Researcher: The target is the protein annotated "Membrane fusogenic activity": MDLHVIMRRVHNTFADNGGQDEIRNVVNRLQKACASLQADMKKLESSIDTHMDGQTHDAFIERIEQLEKKRRRIEEKITILKGTVN

The starting antibody Fv is: VH: EVQLVESGGGLVQPGRSLRLSCTASGFPLWFLPMSWVRQAPGKGLEWVAEINTEKNGGHTEYAESVKGRFTISRDDSKSIVYLQMNSLRTEDTALYYCTRVHRYRTRSSERPYRYMRVWGKGTTVTVSS VL: DIQMTQSPSSVSASVGDRVTITCRASQSISNYLNWYQQKPGKAPKLLIYAASSLQSGVPSRFSGSGSGTDFTLTISSLQPEDFASYFCQQDYSSPYTFGGGTKVEME

This is the structural model for those sequences.
Amino acid sequence: MDLHVIMRRVHNTFADNGGQDEIRNVVNRLQKACASLQADMKKLESSIDTHMDGQTHDAFIERIEQLEKKRRRIEEKITILKGTVN
Amino acid sequence: EVQLVESGGGLVQPGRSLRLSCTASGFPLWFLPMSWVRQAPGKGLEWVAEINTEKNGGHTEYAESVKGRFTISRDDSKSIVYLQMNSLRTEDTALYYCTRVHRYRTRSSERPYRYMRVWGKGTTVTVSS
Amino acid sequence: DIQMTQSPSSVSASVGDRVTITCRASQSISNYLNWYQQKPGKAPKLLIYAASSLQSGVPSRFSGSGSGTDFTLTISSLQPEDFASYFCQQDYSSPYTFGGGTKVEME
Repeated sequence: MDLHVIMRRVHNTFADNGGQDEIRNVVNRLQKACASLQADMKKLESSIDTHMDGQTHDAFIERIEQLEKKRRRIEEKITILKGTVN
Repeated sequence: EVQLVESGGGLVQPGRSLRLSCTASGFPLWFLPMSWVRQAPGKGLEWVAEINTEKNGGHTEYAESVKGRFTISRDDSKSIVYLQMNSLRTEDTALYYCTRVHRYRTRSSERPYRYMRVWGKGTTVTVSS
Repeated sequence: DIQMTQSPSSVSASVGDRVTITCRASQSISNYLNWYQQKPGKAPKLLIYAASSLQSGVPSRFSGSGSGTDFTLTISSLQPEDFASYFCQQDYSSPYTFGGGTKVEME
């Protein structure tokens, strides 16, 4: 699910008094997205330990950096959403 | 974006201890070796210590000048690398850089290539009476 | 420990000059040799790894050569931003020692 879609859905849910359970469901989906990004980074890490040249090695590291940036953005949204659920 | 920020430097007396921290952001710490390099005022670079990834055994290596006094460690869950410096001497006075090490092997080479690809700005340690 | 001897310790040069810096290892290190550039008040920056491989984003006027014990960094036409200190480092075996540095300064 695209992060834009997820955040728009949360915004719409916040306008509703019954939205606490929906927010918890969105948090769960975002947590799964973070886990999937970490799994992708671990797969790329296994390729770093294979035989490659320095350019290929640095390209894999750059890809891992991009995935971590995306994961951090999602973690920030999770933190915000968790602060709104009591 | 990728950033290493050192902290914990300061002025200490000989024989005292100091712990440096290096906070990593913009990449997951766990997949790369990390190193400390120091530079005394007006002098060249000196490699100090390195710690490998947990996947590769978490092995540590030290320059002879610090072996037995310094300990490098990592907390991958907090994205922090530490340098515990015990029994400090005046010759330990330097700017201490945290570095991210890139390491790779080729089909024709069993010995890995390694280089310090990312550097922090450093934290200053002054050991003086 | 592998000792890295760098020469000259400083060189005065003008923009457009060809500058050559050498690094000698106390034992054979094959091509396990890196070159770094450091400007005053800044952290070092990797230029060359594996003796001759140019790091991404580094200008083509920089080149490295050598194998075994003798290594050279060459700047084919010195630019104003190239006035800096340069360090070799062996990555053959721990401890991963640096050379003493070469300061390239304006004549």

Modeller: Every structure and binding effect here is computed, not measured.

Researcher: Numbering sequentially along each chain, with H: and L: marking the antibody's, H:Tyr115 in CDR-H3 hydrogen-bonds to target Asp58. In which direction does H:Y115K push binding?

Modeller: Sharply upward, in the prediction. Lysine makes a salt bridge with Asp58, and a positive charge probably suits that carboxylate better than a neutral hydroxyl. This becomes the running best.

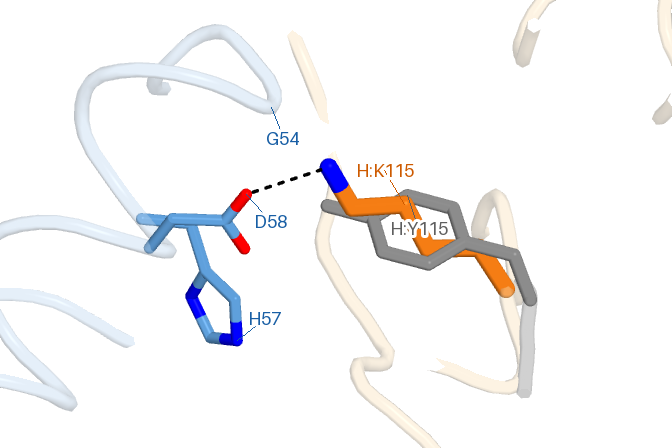
H:Y115K beside target Gly54, His57 and Asp58, with the old side chain gray, the new one orange and target residues blue. In every panel, a dashed line is a polar contact in that particular model; the text counts only contacts that most of the models share.

Researcher: H:Leu32 touches target Ile61; H:Tyr104 covers Asp53, Gly54 and His57; H:Arg117 pairs with Asp58; L:Tyr49 meets Gly54 and the target's Gln55 backbone. What are H:L32R, H:Y104R, H:R117K and L:Y49F likely to do to binding?

Modeller: Likely diminish it greatly, as modelled. H:Arg32 gains a salt bridge to target Glu45, but H:Arg104 keeps only His57, and H:Lys117 and L:Phe49 disengage. Contacts elsewhere go too, so the losses presumably outweigh the gains.

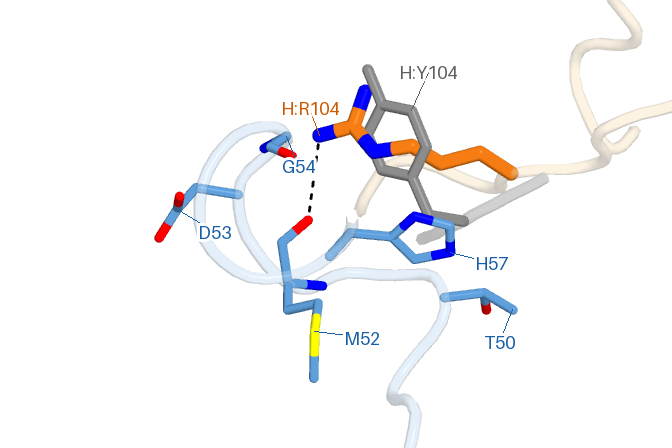
H:Y104R near target Asp53, Gly54 and His57.

Researcher: H:His102 contacts target His57, Asp58 and Ile61; H:Arg103 bonds through its backbone to His57; H:Glu110 grazes His51; H:Arg117 pairs with Asp58. With H:H102F, H:R103E, H:E110S and H:R117W, is binding tightened or loosened?

Modeller: Much loosened, by the look of the prediction. No reliable complex emerges, so new contacts are unknown. Removing two polar partners of Asp58 is a plausible cause.

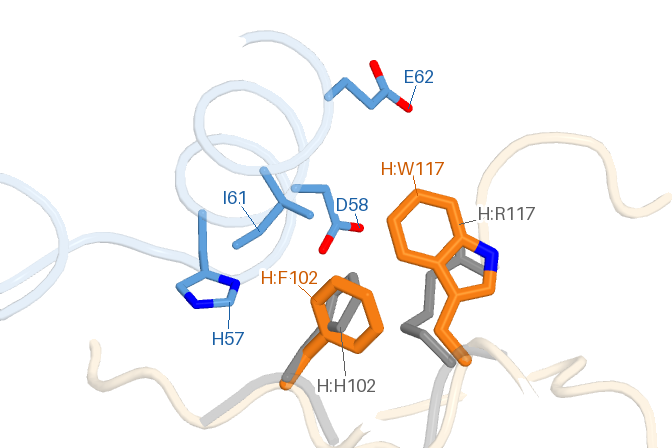
H:H102F and H:R117W with target His57, Asp58, Ile61 and Glu62.

Researcher: H:Pro28 and H:Phe31 cover a patch including target Met41, Ile48 and Ile64; H:Arg100 pairs with Glu65; H:Arg105 bonds to Met52, backbone to backbone. Classify H:P28R, H:F31H, H:R100A and H:R105L together as affinity-enhancing, affinity-reducing or neutral.

Modeller: Predicted to be strongly affinity-reducing, with no trustworthy placement on the target. Putting polar groups on a hydrophobic patch while deleting a salt bridge may be responsible.

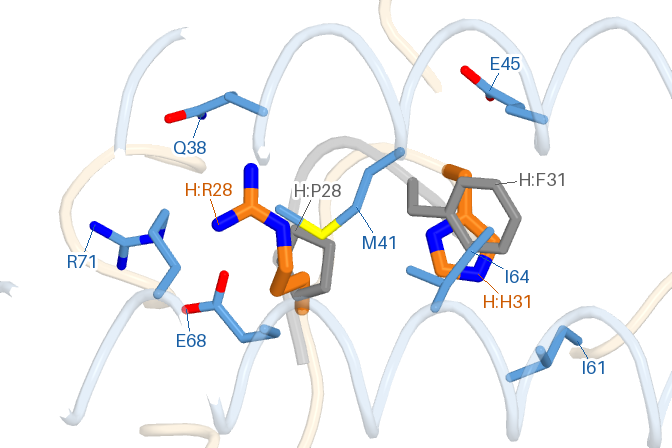
H:F31H and H:P28R laid onto the earlier design's pose, near target Met41, Glu45, Ile64 and Glu68.

Researcher: H:Trp30 lies against target Met41, Lys42 and Glu45, H:Leu32 against Ile61; H:His102 bonds to Asp58, and H:Glu110 skims His51. Would ordering H:W30H, H:L32F, H:H102D and H:E110D give me a better binder than I have now?

Modeller: No, a worse one is predicted. H:His30 hydrogen-bonds to Glu45, H:Phe32 keeps Ile61, and H:Asp110 has no lasting contact. H:Asp102 puts a negative charge beside Asp58, making repulsion the likely problem.

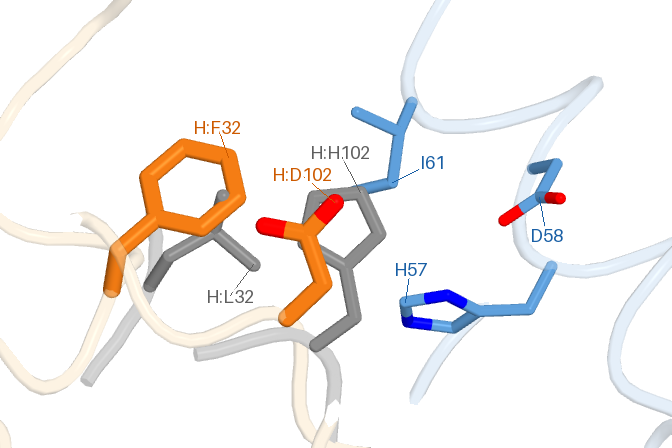
H:H102D and H:L32F beside target His57, Asp58 and Ile61.

Researcher: Framework residue L:Tyr49 rests on target Gly54 and hydrogen-bonds to the backbone of target Gln55. Which way does L:Y49W push binding?

Modeller: Downward, as computed. Tryptophan lies against both residues but loses the hydrogen bond. The larger ring apparently cannot make up for the tyrosine hydroxyl.

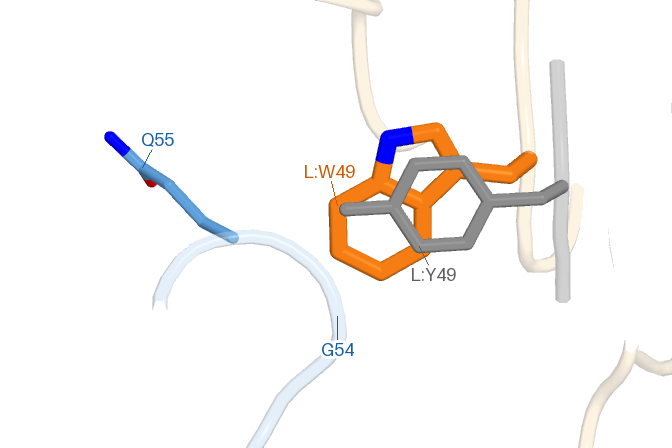
L:Y49W beside target Gly54 and Gln55.

Researcher: H:Arg105 in CDR-H3 shares a backbone hydrogen bond with target Met52. What's H:R105E likely to do to binding?

Modeller: Likely nothing: the prediction is about the same, and the running best keeps arginine. Glutamate makes the same bond. A main-chain contact needs no particular side chain, which probably explains why charge reversal is tolerated.

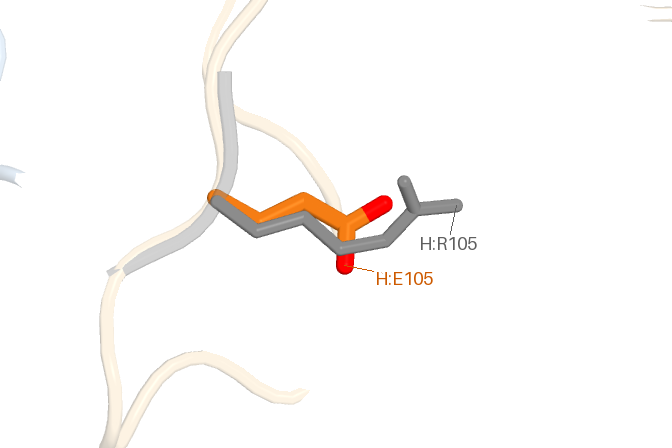
H:R105E, with no target residue close enough to be drawn.

Researcher: H:Tyr104 covers target Asp53, Gly54 and His57; H:Arg107 touches His51; H:Arg117 pairs with Asp58; L:Tyr49 meets Gly54 and Gln55. Do H:Y104I, H:R107S, H:R117N and L:Y49F tighten or loosen binding?

Modeller: They are predicted to loosen it greatly. H:Ile104 retains Gly54 and His57, but the other three let go, and L:Gln55 loses its hydrogen bond to Asp58. The cost probably reflects several losses together.

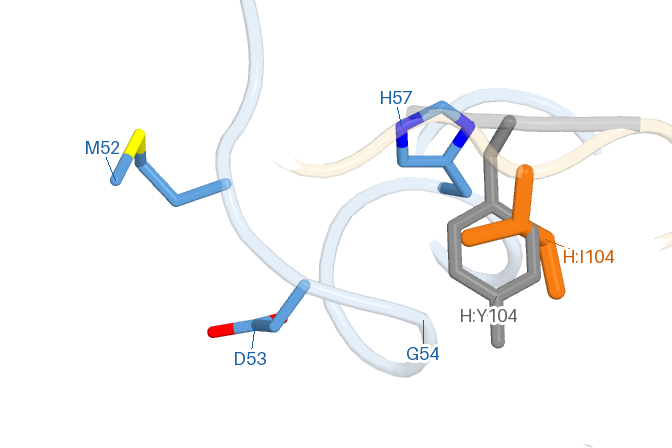
H:Y104I near target Met52, Asp53, Gly54 and His57.

Researcher: H:Pro28 touches target Met41, Ile64 and Glu68, while H:Arg103, H:Tyr104 and H:Arg105 line the target between Met52 and His57. How would you classify H:P28Q, H:R103N, H:Y104L and H:R105K?

Modeller: Strongly affinity-reducing, in the prediction. H:Gln28 bonds to Glu68 but leaves the hydrophobic pair. H:Asn103 keeps its backbone bond, H:Leu104 loses Asp53, and H:Lys105 loses Met52. The H:Arg117 salt bridge and L:Tyr49 hydrogen bond also vanish, suggesting that CDR-H3 sits differently.

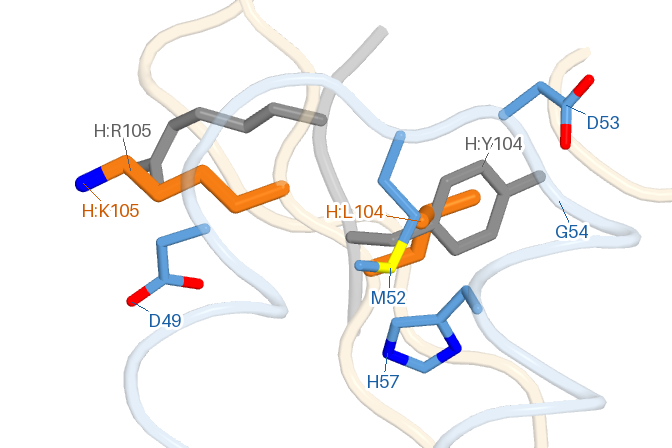
H:Y104L and H:R105K near target Met52, Asp53, Gly54 and His57.

Researcher: H:Trp30 touches target Met41, Lys42 and Glu45; H:Phe31 touches Glu45, Ile48, Ile61 and Ile64; H:Leu32 meets Ile61; H:Glu110 grazes His51. Would H:W30H, H:F31I, H:L32F and H:E110D give me a better binder?

Modeller: Yes, a better one is predicted, and all four mutations enter the running best. H:His30 hydrogen-bonds to Glu45, H:Ile31 contacts Glu45, Ile48 and Ile64, H:Phe32 covers Ile61, and H:Asp110 sits free. Three of these appeared in the weaker design with H:H102D, so the difference lies in keeping H:His102, adding H:Ile31, or both.

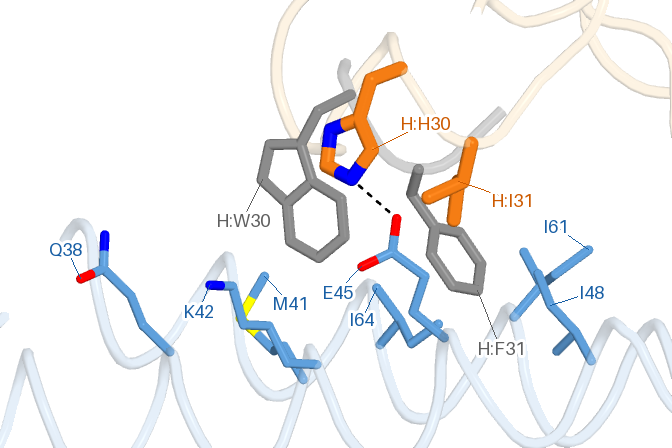
H:F31I and H:W30H among target Met41, Glu45, Ile48, Ile61 and Ile64.

Researcher: H:Ile31 and H:Phe32 now cover those target isoleucines, H:Thr106 skims target His51 through Asp53, and L:Gln55 bonds to Asp58. In which direction do H:I31R, H:F32I, H:T106V and L:Q55Y push binding?

Modeller: Steeply downward, as computed, and the complex is too uncertain to read. Arginine probably fits poorly among the isoleucines, though its effect is not isolated.

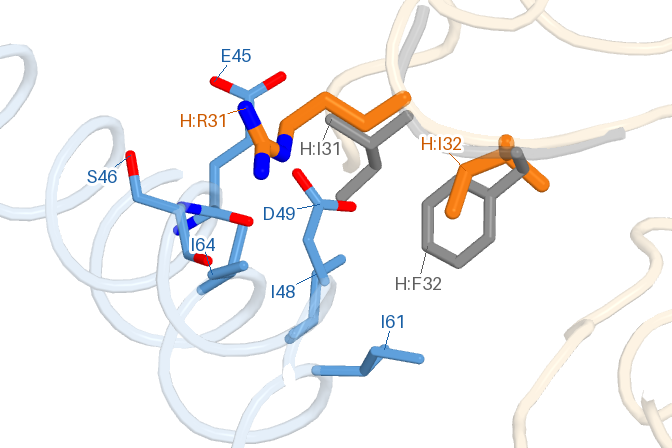
H:I31R and H:F32I laid onto the earlier design's pose, near target Glu45, Ile48, Ile61 and Ile64.

Researcher: H:Arg100 in CDR-H3 forms a salt bridge with target Glu65. What's H:R100G alone likely to do?

Modeller: Likely diminish binding, by the prediction. Glycine cannot reach Glu65, and the H:Arg103 backbone bond to target His57 also goes. H:Arg117 picks up target Glu62, apparently too little compensation. Glycine may also make the loop more flexible.

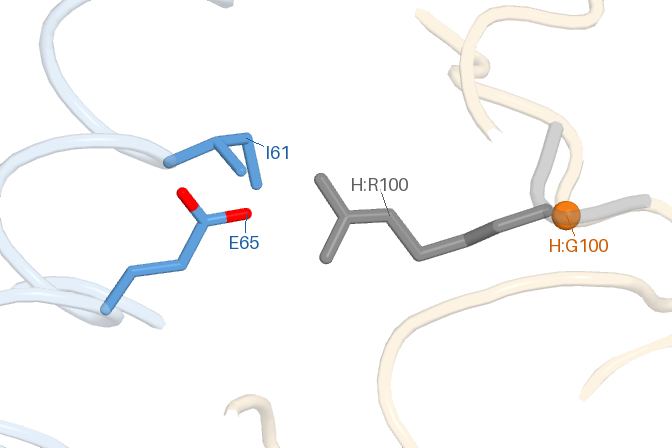
H:R100G beside target Ile61 and Glu65.

Researcher: H:Phe27 brushes target Glu65 and Glu68; H:Arg105 bonds to Met52; H:Arg117 pairs with Asp58; L:Tyr49 meets Gly54 and Gln55. With H:F27K, H:R105S, H:R117Y and L:Y49H, is binding tightened or loosened?

Modeller: Much loosened, going by the prediction. H:Lys27 stays peripheral and H:Ser105 keeps the backbone bond. The likelier causes are H:Tyr117, which gives up the salt bridge, and L:His49, which only grazes Gly54.

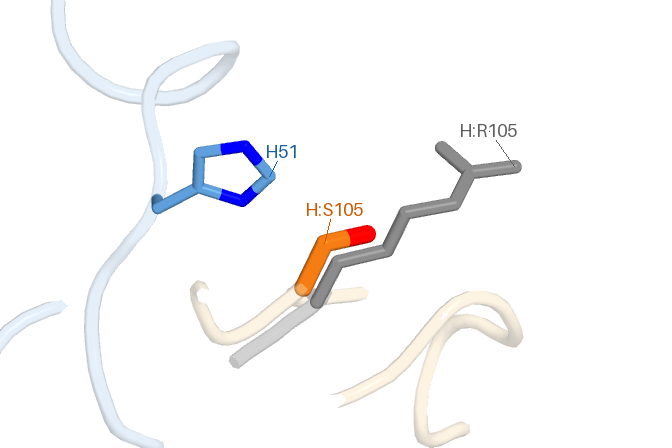
H:R105S near target His51.

Researcher: H:Lys55 in CDR-H2 pairs with target Asp49, and H:Arg100 with Glu65; H:Thr106 skims the His51 loop; L:Tyr49 bonds to target Gln55. Classify the design with H:K55L, H:R100Y, H:T106H and L:Y49F.

Modeller: Computed to be strongly affinity-reducing, with no dependable binding arrangement. Losing two positive charges that face target acids, along with the tyrosine hydroxyl, could explain it.

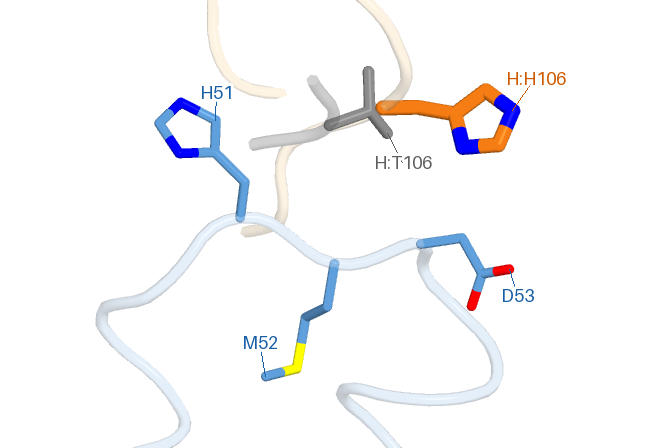
H:T106H laid onto the earlier design's pose, beside target His51, Met52 and Asp53.

Researcher: H:Pro28 rests on target Met41 and Ile64; H:His30 bonds to Glu45, H:Arg103 to His57, and L:Gln55 to Asp58. Would ordering H:P28M, H:H30R, H:R103Q and L:Q55R get me a better binder?

Modeller: No, a worse one is expected. H:Arg30 forms a salt bridge with Glu45 and H:Gln103 keeps the backbone bond, but H:Met28 makes only glancing contact and L:Arg55 none that lasts. Proline's close fit and glutamine's hydrogen bond seem worth more than the new ion pair.

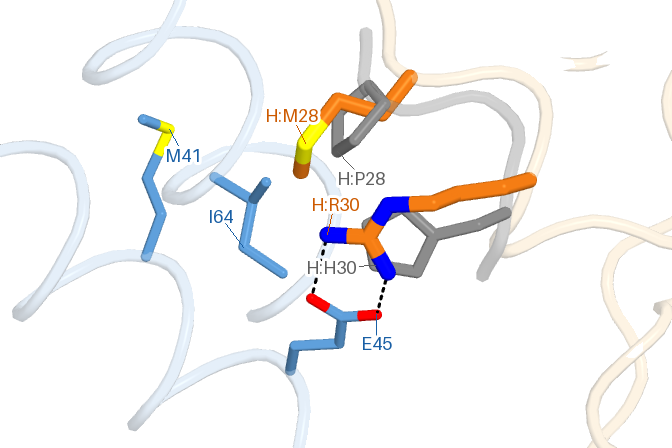
H:P28M and H:H30R beside target Met41, Glu45 and Ile64.

Researcher: H:Pro28 touches target Met41 and Ile64; H:Arg100 pairs with Glu65; H:Tyr104 covers Asp53, Gly54 and His57; H:Arg107 meets His51. Where do H:P28A, H:R100G, H:Y104R and H:R107G push binding?

Modeller: Far downward, in the prediction, leaving no credible complex. H:R100G is unfavorable alone, and the other mutations probably strip away packing as well.

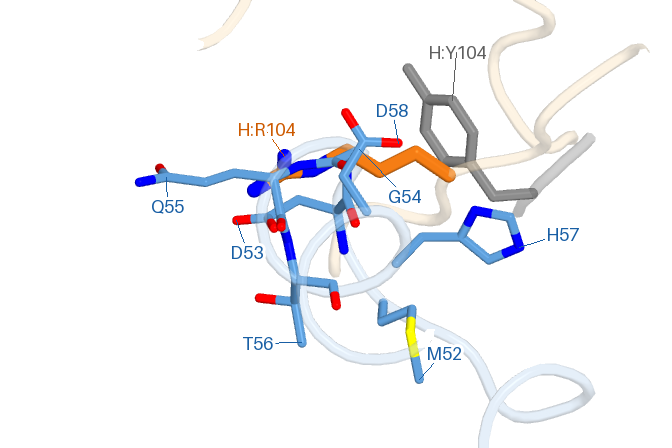
H:Y104R laid onto the earlier design's pose, near target Asp53, Gly54, His57 and Asp58.

Researcher: H:Gly26 brushes target Glu65, Glu68 and Arg72; H:Ile31 touches Glu45, Ile48 and Ile64; H:Arg103 bonds to His57; L:Tyr49 meets Gly54 and Gln55. What are H:G26E, H:I31V, H:R103Y and L:Y49L likely to do?

Modeller: Likely diminish binding greatly, as computed. The placement is too doubtful for contacts to explain why. Possibly H:Glu26 is repelled by the nearby acids, and leucine lacks the hydroxyl of L:Tyr49.

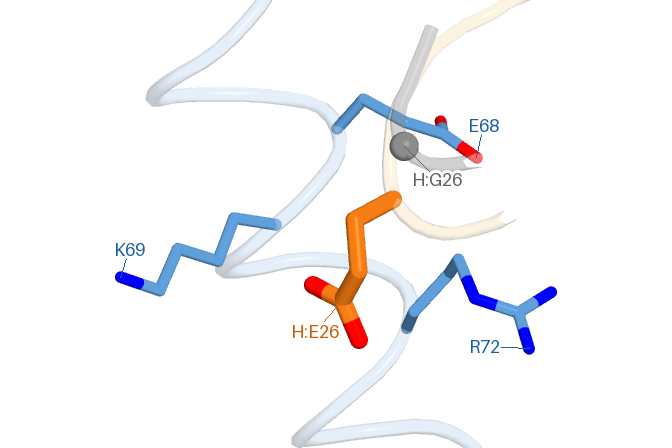
H:G26E near target Glu68, Lys69 and Arg72.

Researcher: H:Phe32 in CDR-H1 lies against target Ile61. With H:F32L, is binding tightened or loosened?

Modeller: Tightened, by the look of the prediction, and this becomes the running best. Leucine, the starting residue, also touches Ile61, so that contact alone doesn't explain the gain. The smaller side chain may fit more comfortably.

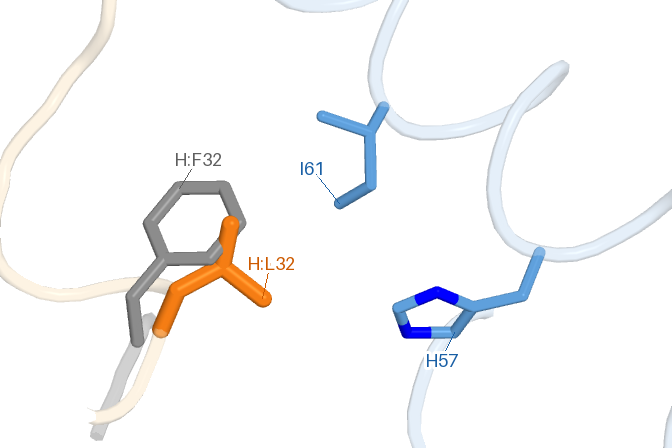
H:F32L beside target His57 and Ile61.

Researcher: Which design is best overall?

Modeller: The one carrying H:W30H, H:F31I, H:E110D and H:Y115K, predicted to bind far better than the start, with a confidently modelled interface: VH: EVQLVESGGGLVQPGRSLRLSCTASGFPLHILPMSWVRQAPGKGLEWVAEINTEKNGGHTEYAESVKGRFTISRDDSKSIVYLQMNSLRTEDTALYYCTRVHRYRTRSSDRPYRKMRVWGKGTTVTVSS VL: DIQMTQSPSSVSASVGDRVTITCRASQSISNYLNWYQQKPGKAPKLLIYAASSLQSGVPSRFSGSGSGTDFTLTISSLQPEDFASYFCQQDYSSPYTFGGGTKVEME

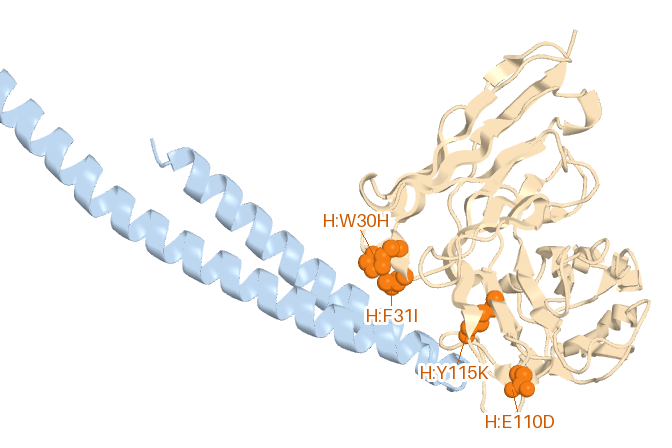
The whole final complex, target pale blue and binder pale orange, with side chains that differ from the start as orange spheres.

Researcher: What does this target want from a binder?

Modeller: The predictions favor surrounding target Asp58 with positive charges, H:Lys115 and H:Arg117, and hydrogen-bond donors, H:His102 and L:Gln55. Other target acids get partners too: H:Arg100 for Glu65, H:Lys55 for Asp49 and H:His30 for Glu45.

Against target Met41, Ile61 and Ile64, they favor compact hydrophobic residues: H:Pro28, H:Ile31 and H:Leu32. Around target Gly54 they favor tyrosines, H:Tyr104 for packing and L:Tyr49 for its hydrogen bond as well. H:Arg103 and H:Arg105 bond through their backbones, and the latter tolerates glutamate.

Single mutations support H:Lys115, H:Arg100, H:Leu32 and L:Tyr49 directly; the other preferences are inferred from contacts and grouped mutations. The predictions disfavor an acid beside Asp58, charges on the hydrophobic patch, and trading established salt bridges or hydrogen bonds for bulk.